Variants of a minibinder against V-type ATP synthase subunit F

The starting design was a helical minibinder of 94 residues that lay across strands, a helix and neighbouring loops of V-type ATP synthase subunit F from Bacillota. All structures and binding effects here were computed, not measured, and could be mistaken.

Target sequence: MVHKIGVIGDKDSILPFKILGFDVFYAEDAASVRIIIPKLAEDNYGIIYLTEQLGALIPETIKRYDEKITPAIILIPNHLGVLNIGKNRIQENVEKAVGKNIL

Starting binder: SPPTPEEEAAGVAFLIAFSAVAAGEPEDPRGTFEKILEELKKMFGFSEKEIDILLKIYDKLKDLSVEEFLKLASKYKGYSPGEILEKILKEVNQ

The predicted pose of the binder on its target:
Amino acid sequence: MVHKIGVIGDKDSILPFKILGFDVFYAEDAASVRIIIPKLAEDNYGIIYLTEQLGALIPETIKRYDEKITPAIILIPNHLGVLNIGKNRIQENVEKAVGKNIL
Amino acid sequence: SPPTPEEEAAGVAFLIAFSAVAAGEPEDPRGTFEKILEELKKMFGFSEKEIDILLKIYDKLKDLSVEEFLKLASKYKGYSPGEILEKILKEVNQ
Repeated sequence: MVHKIGVIGDKDSILPFKILGFDVFYAEDAASVRIIIPKLAEDNYGIIYLTEQLGALIPETIKRYDEKITPAIILIPNHLGVLNIGKNRIQENVEKAVGKNIL
Repeated sequence: SPPTPEEEAAGVAFLIAFSAVAAGEPEDPRGTFEKILEELKKMFGFSEKEIDILLKIYDKLKDLSVEEFLKLASKYKGYSPGEILEKILKEVNQ
């Protein structure tokens, strides 16, 4: 049976994965993540990638799945979608304002 | 030593691309893996050297079944993505 893969996080973190066609789930608070994770567990998600800031809000939910092989909840940095795309945009805006690279 | 932001991004890219290929079972797994990596490289900015390294790592891990990969990823899910990859590699080599 084919397992699904989901990515849970804030807009900036999940956007690159949405563009690549992954199942993405927007969440900004503990209440949302506590609802999303059990739903994905019931829907044959083998791996759930979860941003670290959200993971820190729901340690009890993560522990619930520690003993299970699936879903594997794997924490990823919040800044994945910002590492180069967002940083380059910020740097371009600064360069336009001052006329040189100061970052 | 802790991973650089580039190494961490590459580790995340590897796990996501490998899990997608393992779960999706495409006709050309290595080719599909490489295509996903190239798109993620454009988005996250890791280097061509990292692509080459990740493809070598893929070749070492490609014989894992999806179930074996899920078990290993689940075993190490408390670690960062780069660390998870390193630990899986150590298990497969031994």

The binder's first helix sat in the middle of the site, with Leu15, Ile16 and Ser19 gathered around the target's Tyr49. Its second helix covered a hydrophobic patch around target Pro16 and Leu20. Its fourth helix rested against target His3, Gly46 and Ile47, while binder Ser74 and Lys77 hydrogen-bonded to the target's backbone between Tyr65 and Ile69. Each round changed the binder and compared the variant with the current lead, the best design up to that point.

1. Ser74 to Asn versus the starting design: the predicted advantage went to the starting design. The serine, on helix 4, had hydrogen-bonded to the backbone of target Lys68 and Ile69. The variant could not be placed reliably, so its contacts were unknown. Asparagine is also polar, but its longer side chain probably could not reproduce the close geometry of the hydroxyl.

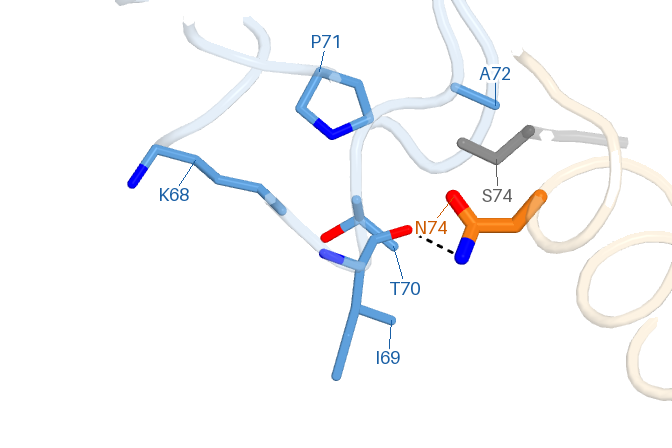
Binder Ser74 to Asn beside target Lys68, Ile69 and Ala72, with the old side chain gray, the new one orange and target residues blue. Dashes in these pictures mark polar contacts in a single prediction; the text follows the consensus of the predictions, so the two can differ.

2. Given Glu39 to Leu, Phe44 to Glu and Leu70 to Val, the binder was predicted to bind about as well as before. The pose shifted, and position 39 left target Leu20 for Asn93 and Val94. Glu44 stayed against target Leu80 and hydrogen-bonded to His79, while Val70 kept the leucine's partners. Gains and losses may have cancelled, so no single change could be called neutral. The starting design remained the current lead.

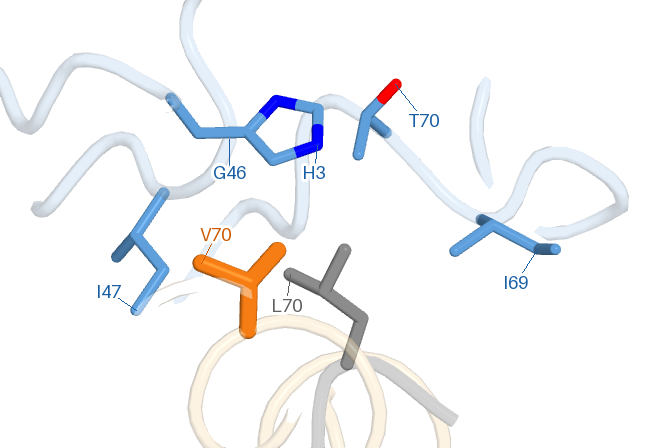
Binder Leu70 to Val beside target His3, Gly46 and Ile47.

3. According to the prediction, Leu70 to Asn made the binder far worse at holding the target. The leucine had reached from helix 4 to target His3, Gly46 and Ile47, and with asparagine no dependable binding mode emerged. The two residues are of broadly similar shape, which pointed to polarity: an amide is costly to bury unless hydrogen-bond partners replace the water it sheds.

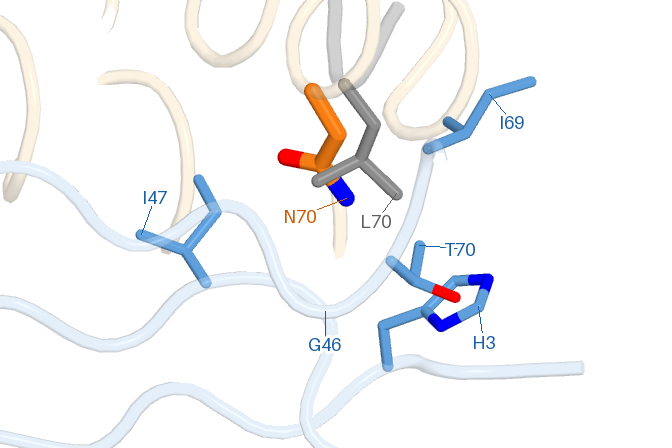
Binder Leu70 to Asn, laid onto the earlier design's pose, near target His3, Gly46 and Ile47.

4. Following Leu70 to Ile, the binder was expected to bind far more tightly, and this variant became the current lead. Isoleucine met the same target residues, His3, Gly46 and Ile47. Elsewhere, binder Val66 now reached target His3, and binder Ile36 reached target Phe22. Moving the branch nearer the backbone preserves volume and hydrophobicity, so the gain presumably came from a shape that let helix 4 seat more snugly.

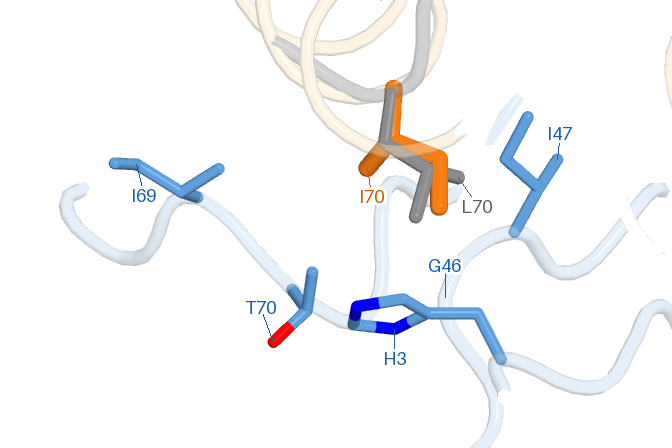
Binder Leu70 to Ile near target His3, Gly46 and Ile47, with the old binder laid onto the new pose.

5. The computed guess was that Glu7 to Leu, Glu67 to Arg and Lys90 to Arg greatly weakened binding. Glu67, on helix 4, had leaned on target His3, whereas the arginine found no lasting partner. Leu7 and Arg90 only grazed target Asn93 and Ala97, respectively, and the binder moved. Disturbing the His3 region was a plausible cause, although the changes were not tested apart.

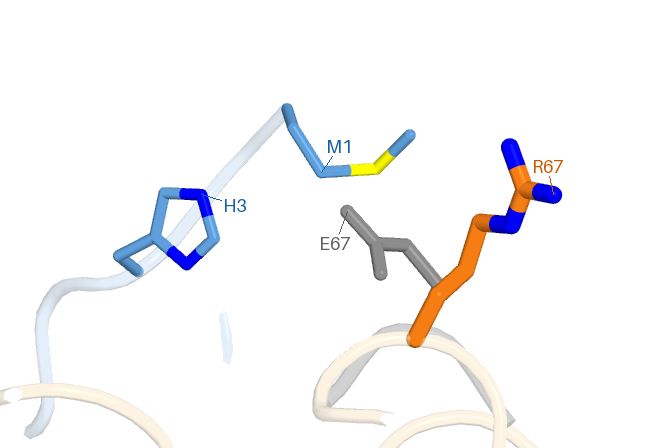
Binder Glu67 to Arg beside target Met1 and His3.

6. In the model, Lys56 to Glu rendered the binder about as sticky toward the target as before, and it was not kept. Neither side chain at this helix 3 position engaged the target steadily, which probably explained why reversing the charge mattered so little. The pose did shift, parting binder Ile36 from target Phe22, so that contact appeared dispensable.

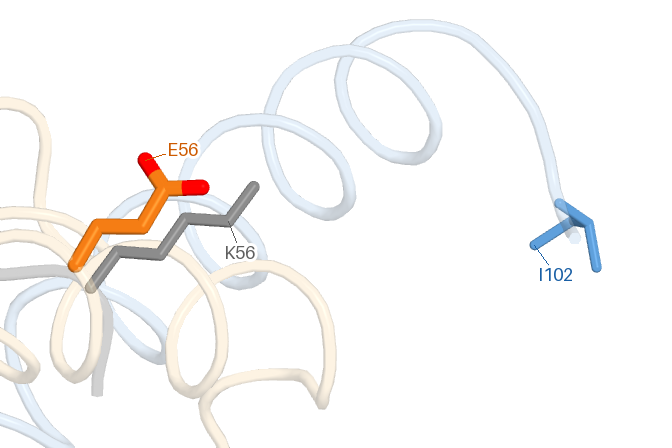
Binder Lys56 to Glu, shown with target Ile102.

7. Leu40 to Asn versus the current lead: the prediction favored the current lead. Leu40, on helix 2, had nestled against target Leu20, but the asparagine merely brushed that residue and Pro16. As the binder shifted, its Met43 also lost target Ile19 and its Val66 lost target His3. A polar amide seemed a poor partner for this greasy face of the target helix.

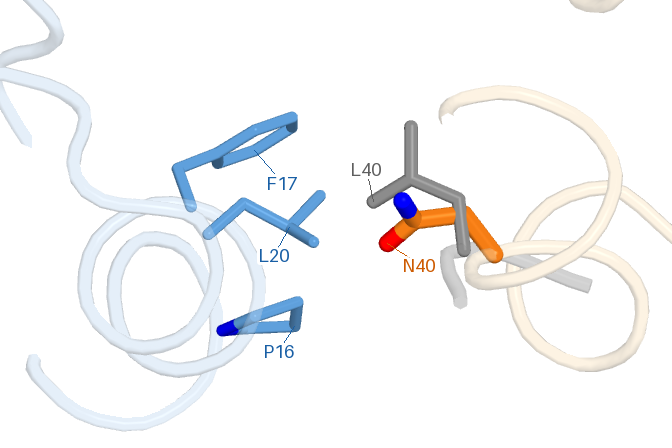
Binder Leu40 to Asn beside target Pro16, Phe17 and Leu20.

8. Given Leu15 to Val, the binder was predicted to bind far worse. Leu15, on helix 1, had lain against target Tyr49 and made a backbone hydrogen bond to it. The variant had no trustworthy placement. Valine is still hydrophobic, but it is shorter and less comfortable in a helix, so it may have both fallen short of the ring and unsettled the backbone there.

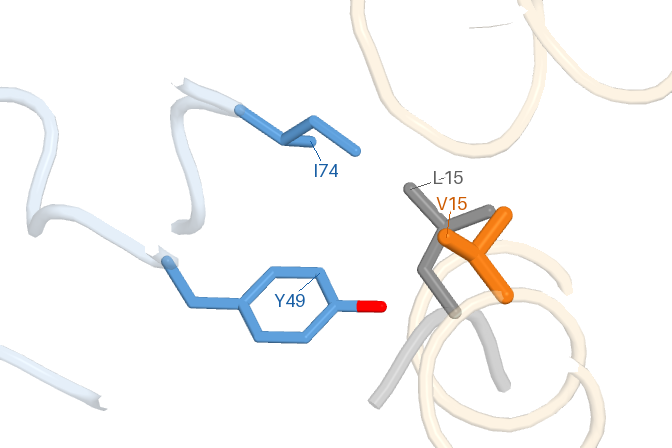
Binder Leu15 to Val beside target Tyr49 and Ile74.

9. According to the prediction, Gly45 to Tyr, Ala73 to Gln and Ser74 to Val made the binder much worse at holding the target. Gln73 pressed against target Ile47 and Ile74, which the alanine had only skimmed, and hydrogen-bonded to Tyr49. Tyr45, in a loop, hardly reached target Leu80. Val74 touched target Ile69 and Ala72 but lacked the serine's bonds to the backbone, and binder Phe69 came off target Ile47. The missing hydroxyl, crowding at position 73, or both could have been responsible.

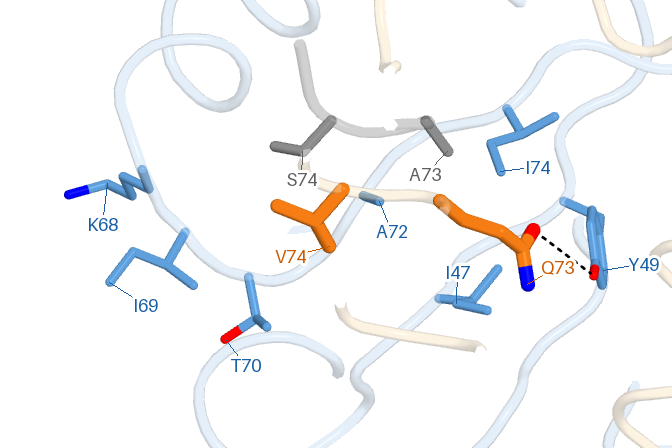
Binder Ser74 to Val and Ala73 to Gln among target Ile47, Tyr49, Ile69, Ala72 and Ile74.

10. Following Ile36 to Ala, Met43 to Val and Glu50 to Ser, the binder was expected to bind less tightly. Met43 had spanned target Pro16, Ile19 and Leu20, whereas valine reached only Pro16. Ala36 gave up target Phe22 for a glancing touch on Leu20, and position 50 stayed out of the interface. Helix 2 probably no longer had enough hydrophobic bulk to cover its patch, though the blame could not be apportioned.

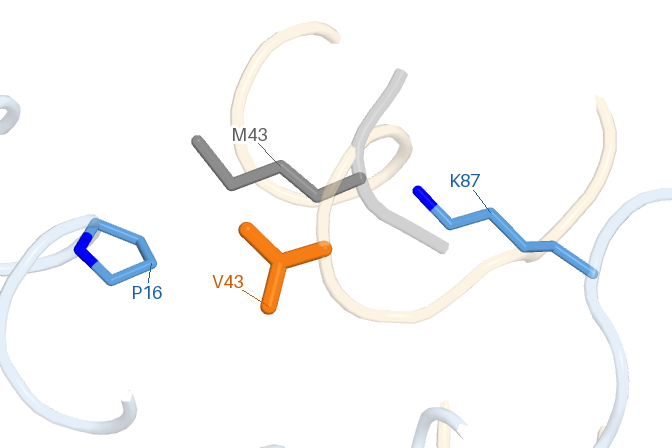
Binder Met43 to Val near target Pro16 and Lys87, with the old binder laid onto the new pose.

11. The computed verdict on Ser1 to Thr, Glu67 to Gln and Ala73 to Glu was much weaker binding. Position 1 stayed clear of the target, and Gln67 retained only a faint contact with target His3. Glu73 hydrogen-bonded to target Tyr49, but binder Phe69 and Val66 lost target Ile47 and His3, respectively. As in round 9, a longer polar residue at 73 gained a bond while nearby packing was lost. That suggested there was little room, although neither round isolated the position.

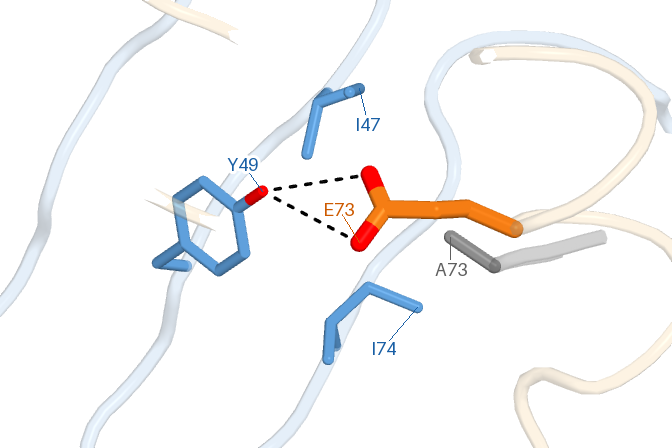
Binder Ala73 to Glu beside target Ile47, Tyr49 and Ile74.

12. As modelled, Leu89 to Glu left the binder neither clearly more nor less sticky, and the current lead stood. This helix 5 position had no stable target partner before or after, so the new charge presumably had little to disturb. The pose shifted and brought binder Phe44 onto target Phe17, without evident benefit.

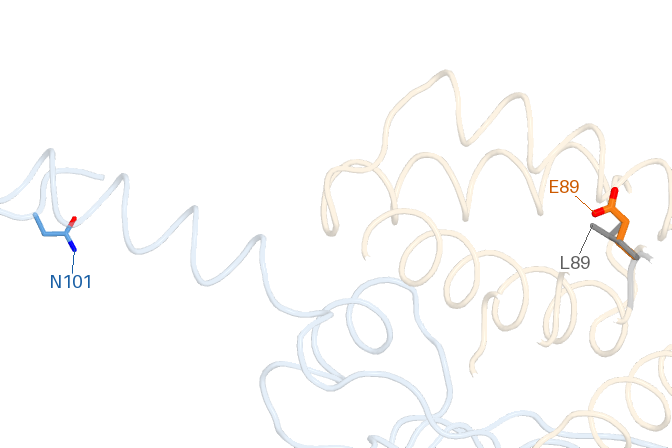
Binder Leu89 to Glu, shown with target Asn101.

13. Phe44 to Tyr versus the current lead: a predicted tie, so phenylalanine stayed. At the end of helix 2, its ring had rested on target Leu80 and Gly81, while the tyrosine, in a shifted pose, only just met target Phe17. Giving up those contacts at no clear cost suggested an accommodating part of the interface.

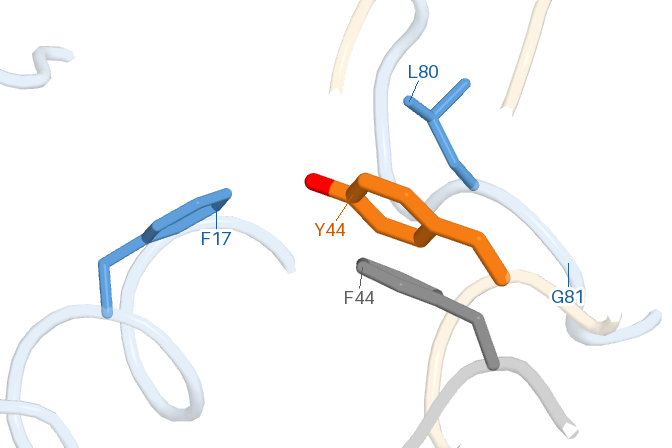
Binder Phe44 to Tyr beside target Phe17, Leu80 and Gly81.

14. Given Ala23 to Asn, the binder was predicted to bind worse. The alanine, on helix 1, had sat lightly by target His3 and Ile5. Asparagine hydrogen-bonded to the His3 backbone and pressed on Ile5, but binder Ser19 lost its own contact with Ile5, and helix 2 loosened at target Ile19 and Phe22. The larger residue seemed to have bought its bond by displacing more useful packing.

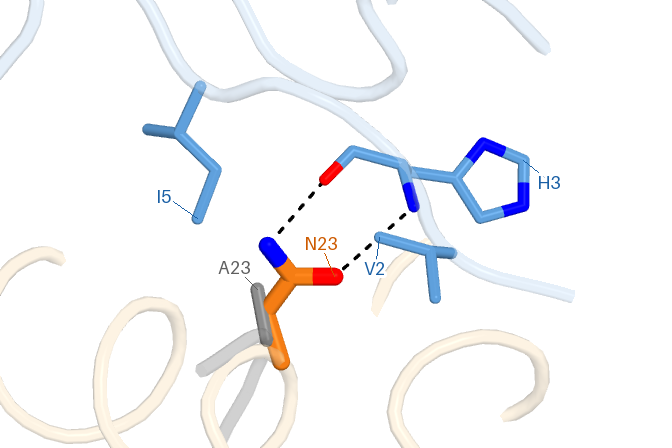
Binder Ala23 to Asn beside target Val2, His3 and Ile5.

15. According to the prediction, Ser19 to Leu made the binder far worse at holding the target. The serine, on helix 1, had tucked against target Ile5 and hydrogen-bonded to Tyr49. No convincing arrangement of the complex was found with leucine. Although the surroundings were largely hydrophobic, leucine cannot make the hydroxyl's bond and was probably too large for the gap.

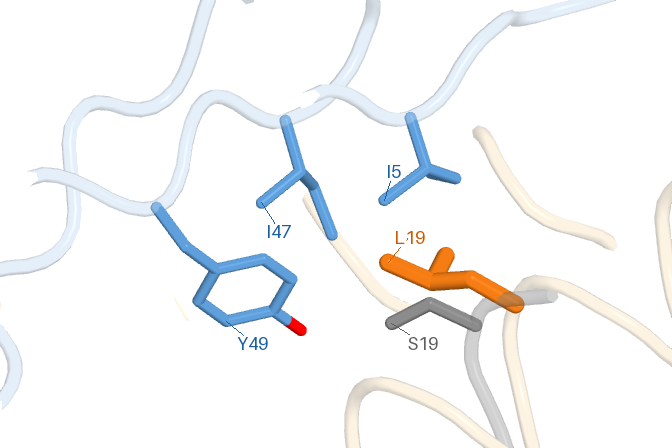
Binder Ser19 to Leu, laid onto the earlier design's pose, near target Ile5, Ile47 and Tyr49.

16. Following Val12 to Ala, Val66 to Leu and Gly78 to Lys, the binder was expected to bind more tightly, and all three joined Ile70 in the current lead. Where the loop glycine had lacked a steady contact, Lys78 formed a salt bridge with target Asp66. Binder Leu66 remained on target His3, and Ala12 kept target Ile76 while releasing Leu80. The pose also shifted, bringing binder Phe44 onto target Phe17. The charge pair was an attractive explanation, but a better fit at position 12 or 66 could equally have contributed.

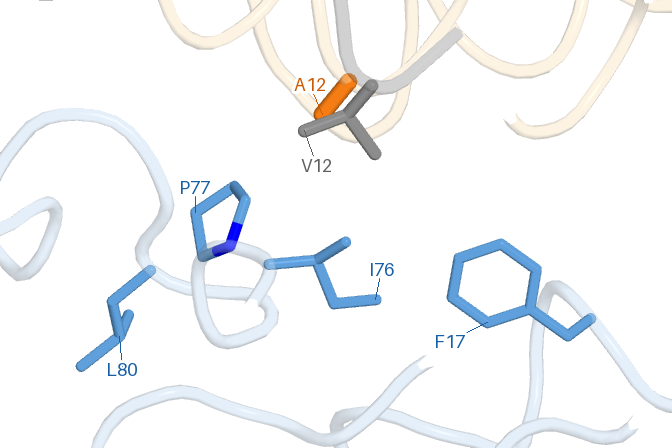
Binder Val12 to Ala among target Phe17, Ile76, Pro77 and Leu80.

17. The computed expectation was that Ser19 to Leu, Ala20 to Met and Glu83 to Asp greatly weakened binding. Ser19 had bonded to target Tyr49, Ala20 had sat against target Phe22, and Glu83 had lacked a regular partner. The variant could not be positioned with any certainty. Leu19 alone had produced the same result in round 15, so it probably sufficed here, leaving the effect of methionine unresolved.

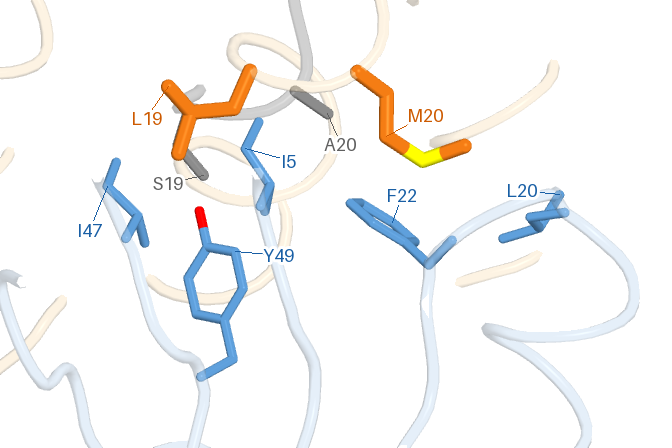
Binder Ser19 to Leu and Ala20 to Met among target Ile5, Leu20, Phe22 and Tyr49.

18. In the model, Phe44 to Tyr, Glu83 to Val and Glu86 to Leu rendered the binder about as sticky as the current lead, and none was kept. Phe44 had lain on target Phe17 and Pro77. In a shifted pose, the tyrosine instead hydrogen-bonded to the backbone of target Ser13 and met Pro16, His79 and Leu80. Both helix 5 positions stayed out of the interface. Once again, position 44 seemed able to trade partners with little net effect.

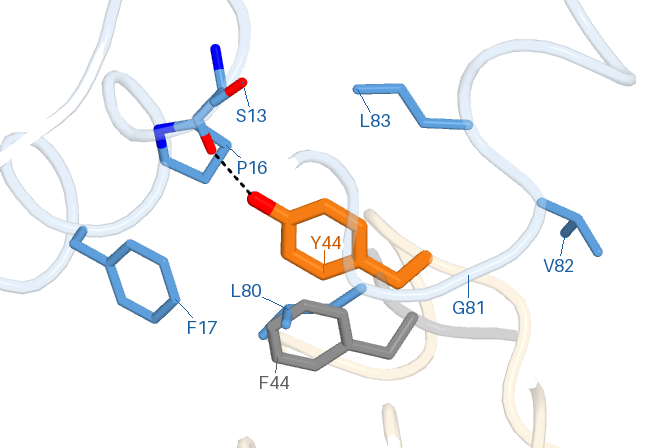
Binder Phe44 to Tyr among target Ser13, Pro16, Phe17 and Leu80.

The best design overall was the variant from round 16, carrying Val12 to Ala, Val66 to Leu, Leu70 to Ile and Gly78 to Lys. It was predicted to bind far better than the start, with a confidently modelled interface.

Final binder: SPPTPEEEAAGAAFLIAFSAVAAGEPEDPRGTFEKILEELKKMFGFSEKEIDILLKIYDKLKDLSLEEFIKLASKYKKYSPGEILEKILKEVNQ

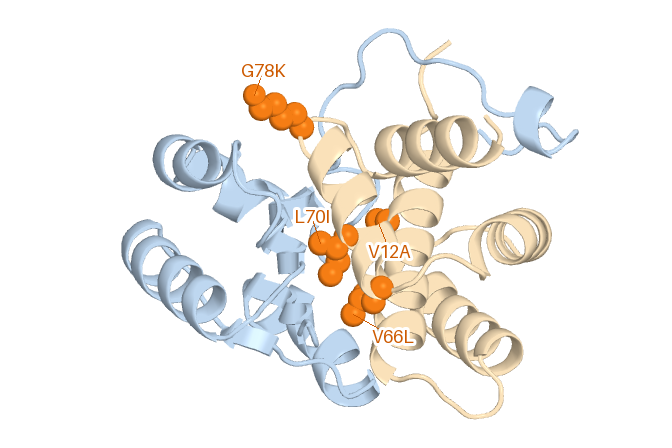
The whole final complex, with the target pale blue, the binder pale orange and side chains that differ from the start as orange spheres.

The predictions favored a binder whose first helix fitted closely around target Tyr49, with leucine at 15 and a small, hydrogen-bonding serine at 19. Binder Ile16 and Ala20 extended that surface onto target Phe22, though neither was tested alone. On helix 4, they favored a hydrophobe at 70 against target His3, Gly46 and Ile47, with isoleucine the best of those tried, and serine at 74 to bond to the target's backbone. On helix 2, sizeable nonpolar residues such as Leu40 and Met43 suited the patch formed by target Pro16, Phe17 and Leu20. Lysine at 78, opposite target Asp66, was favored as part of a set with binder Ala12 and Leu66.

The same predictions argued against asparagine at binder positions 23, 40, 70 or 74, a shorter side chain at 15 and a bulky one at 19. Less certainly, they discouraged enlarging Ala73 or replacing Glu67, whereas positions 44, 56 and 89 tolerated what was tried. An added hydrogen bond was no guarantee of improvement, and the models generally favored preserving the close fit around target Ile5, Ile47 and Tyr49.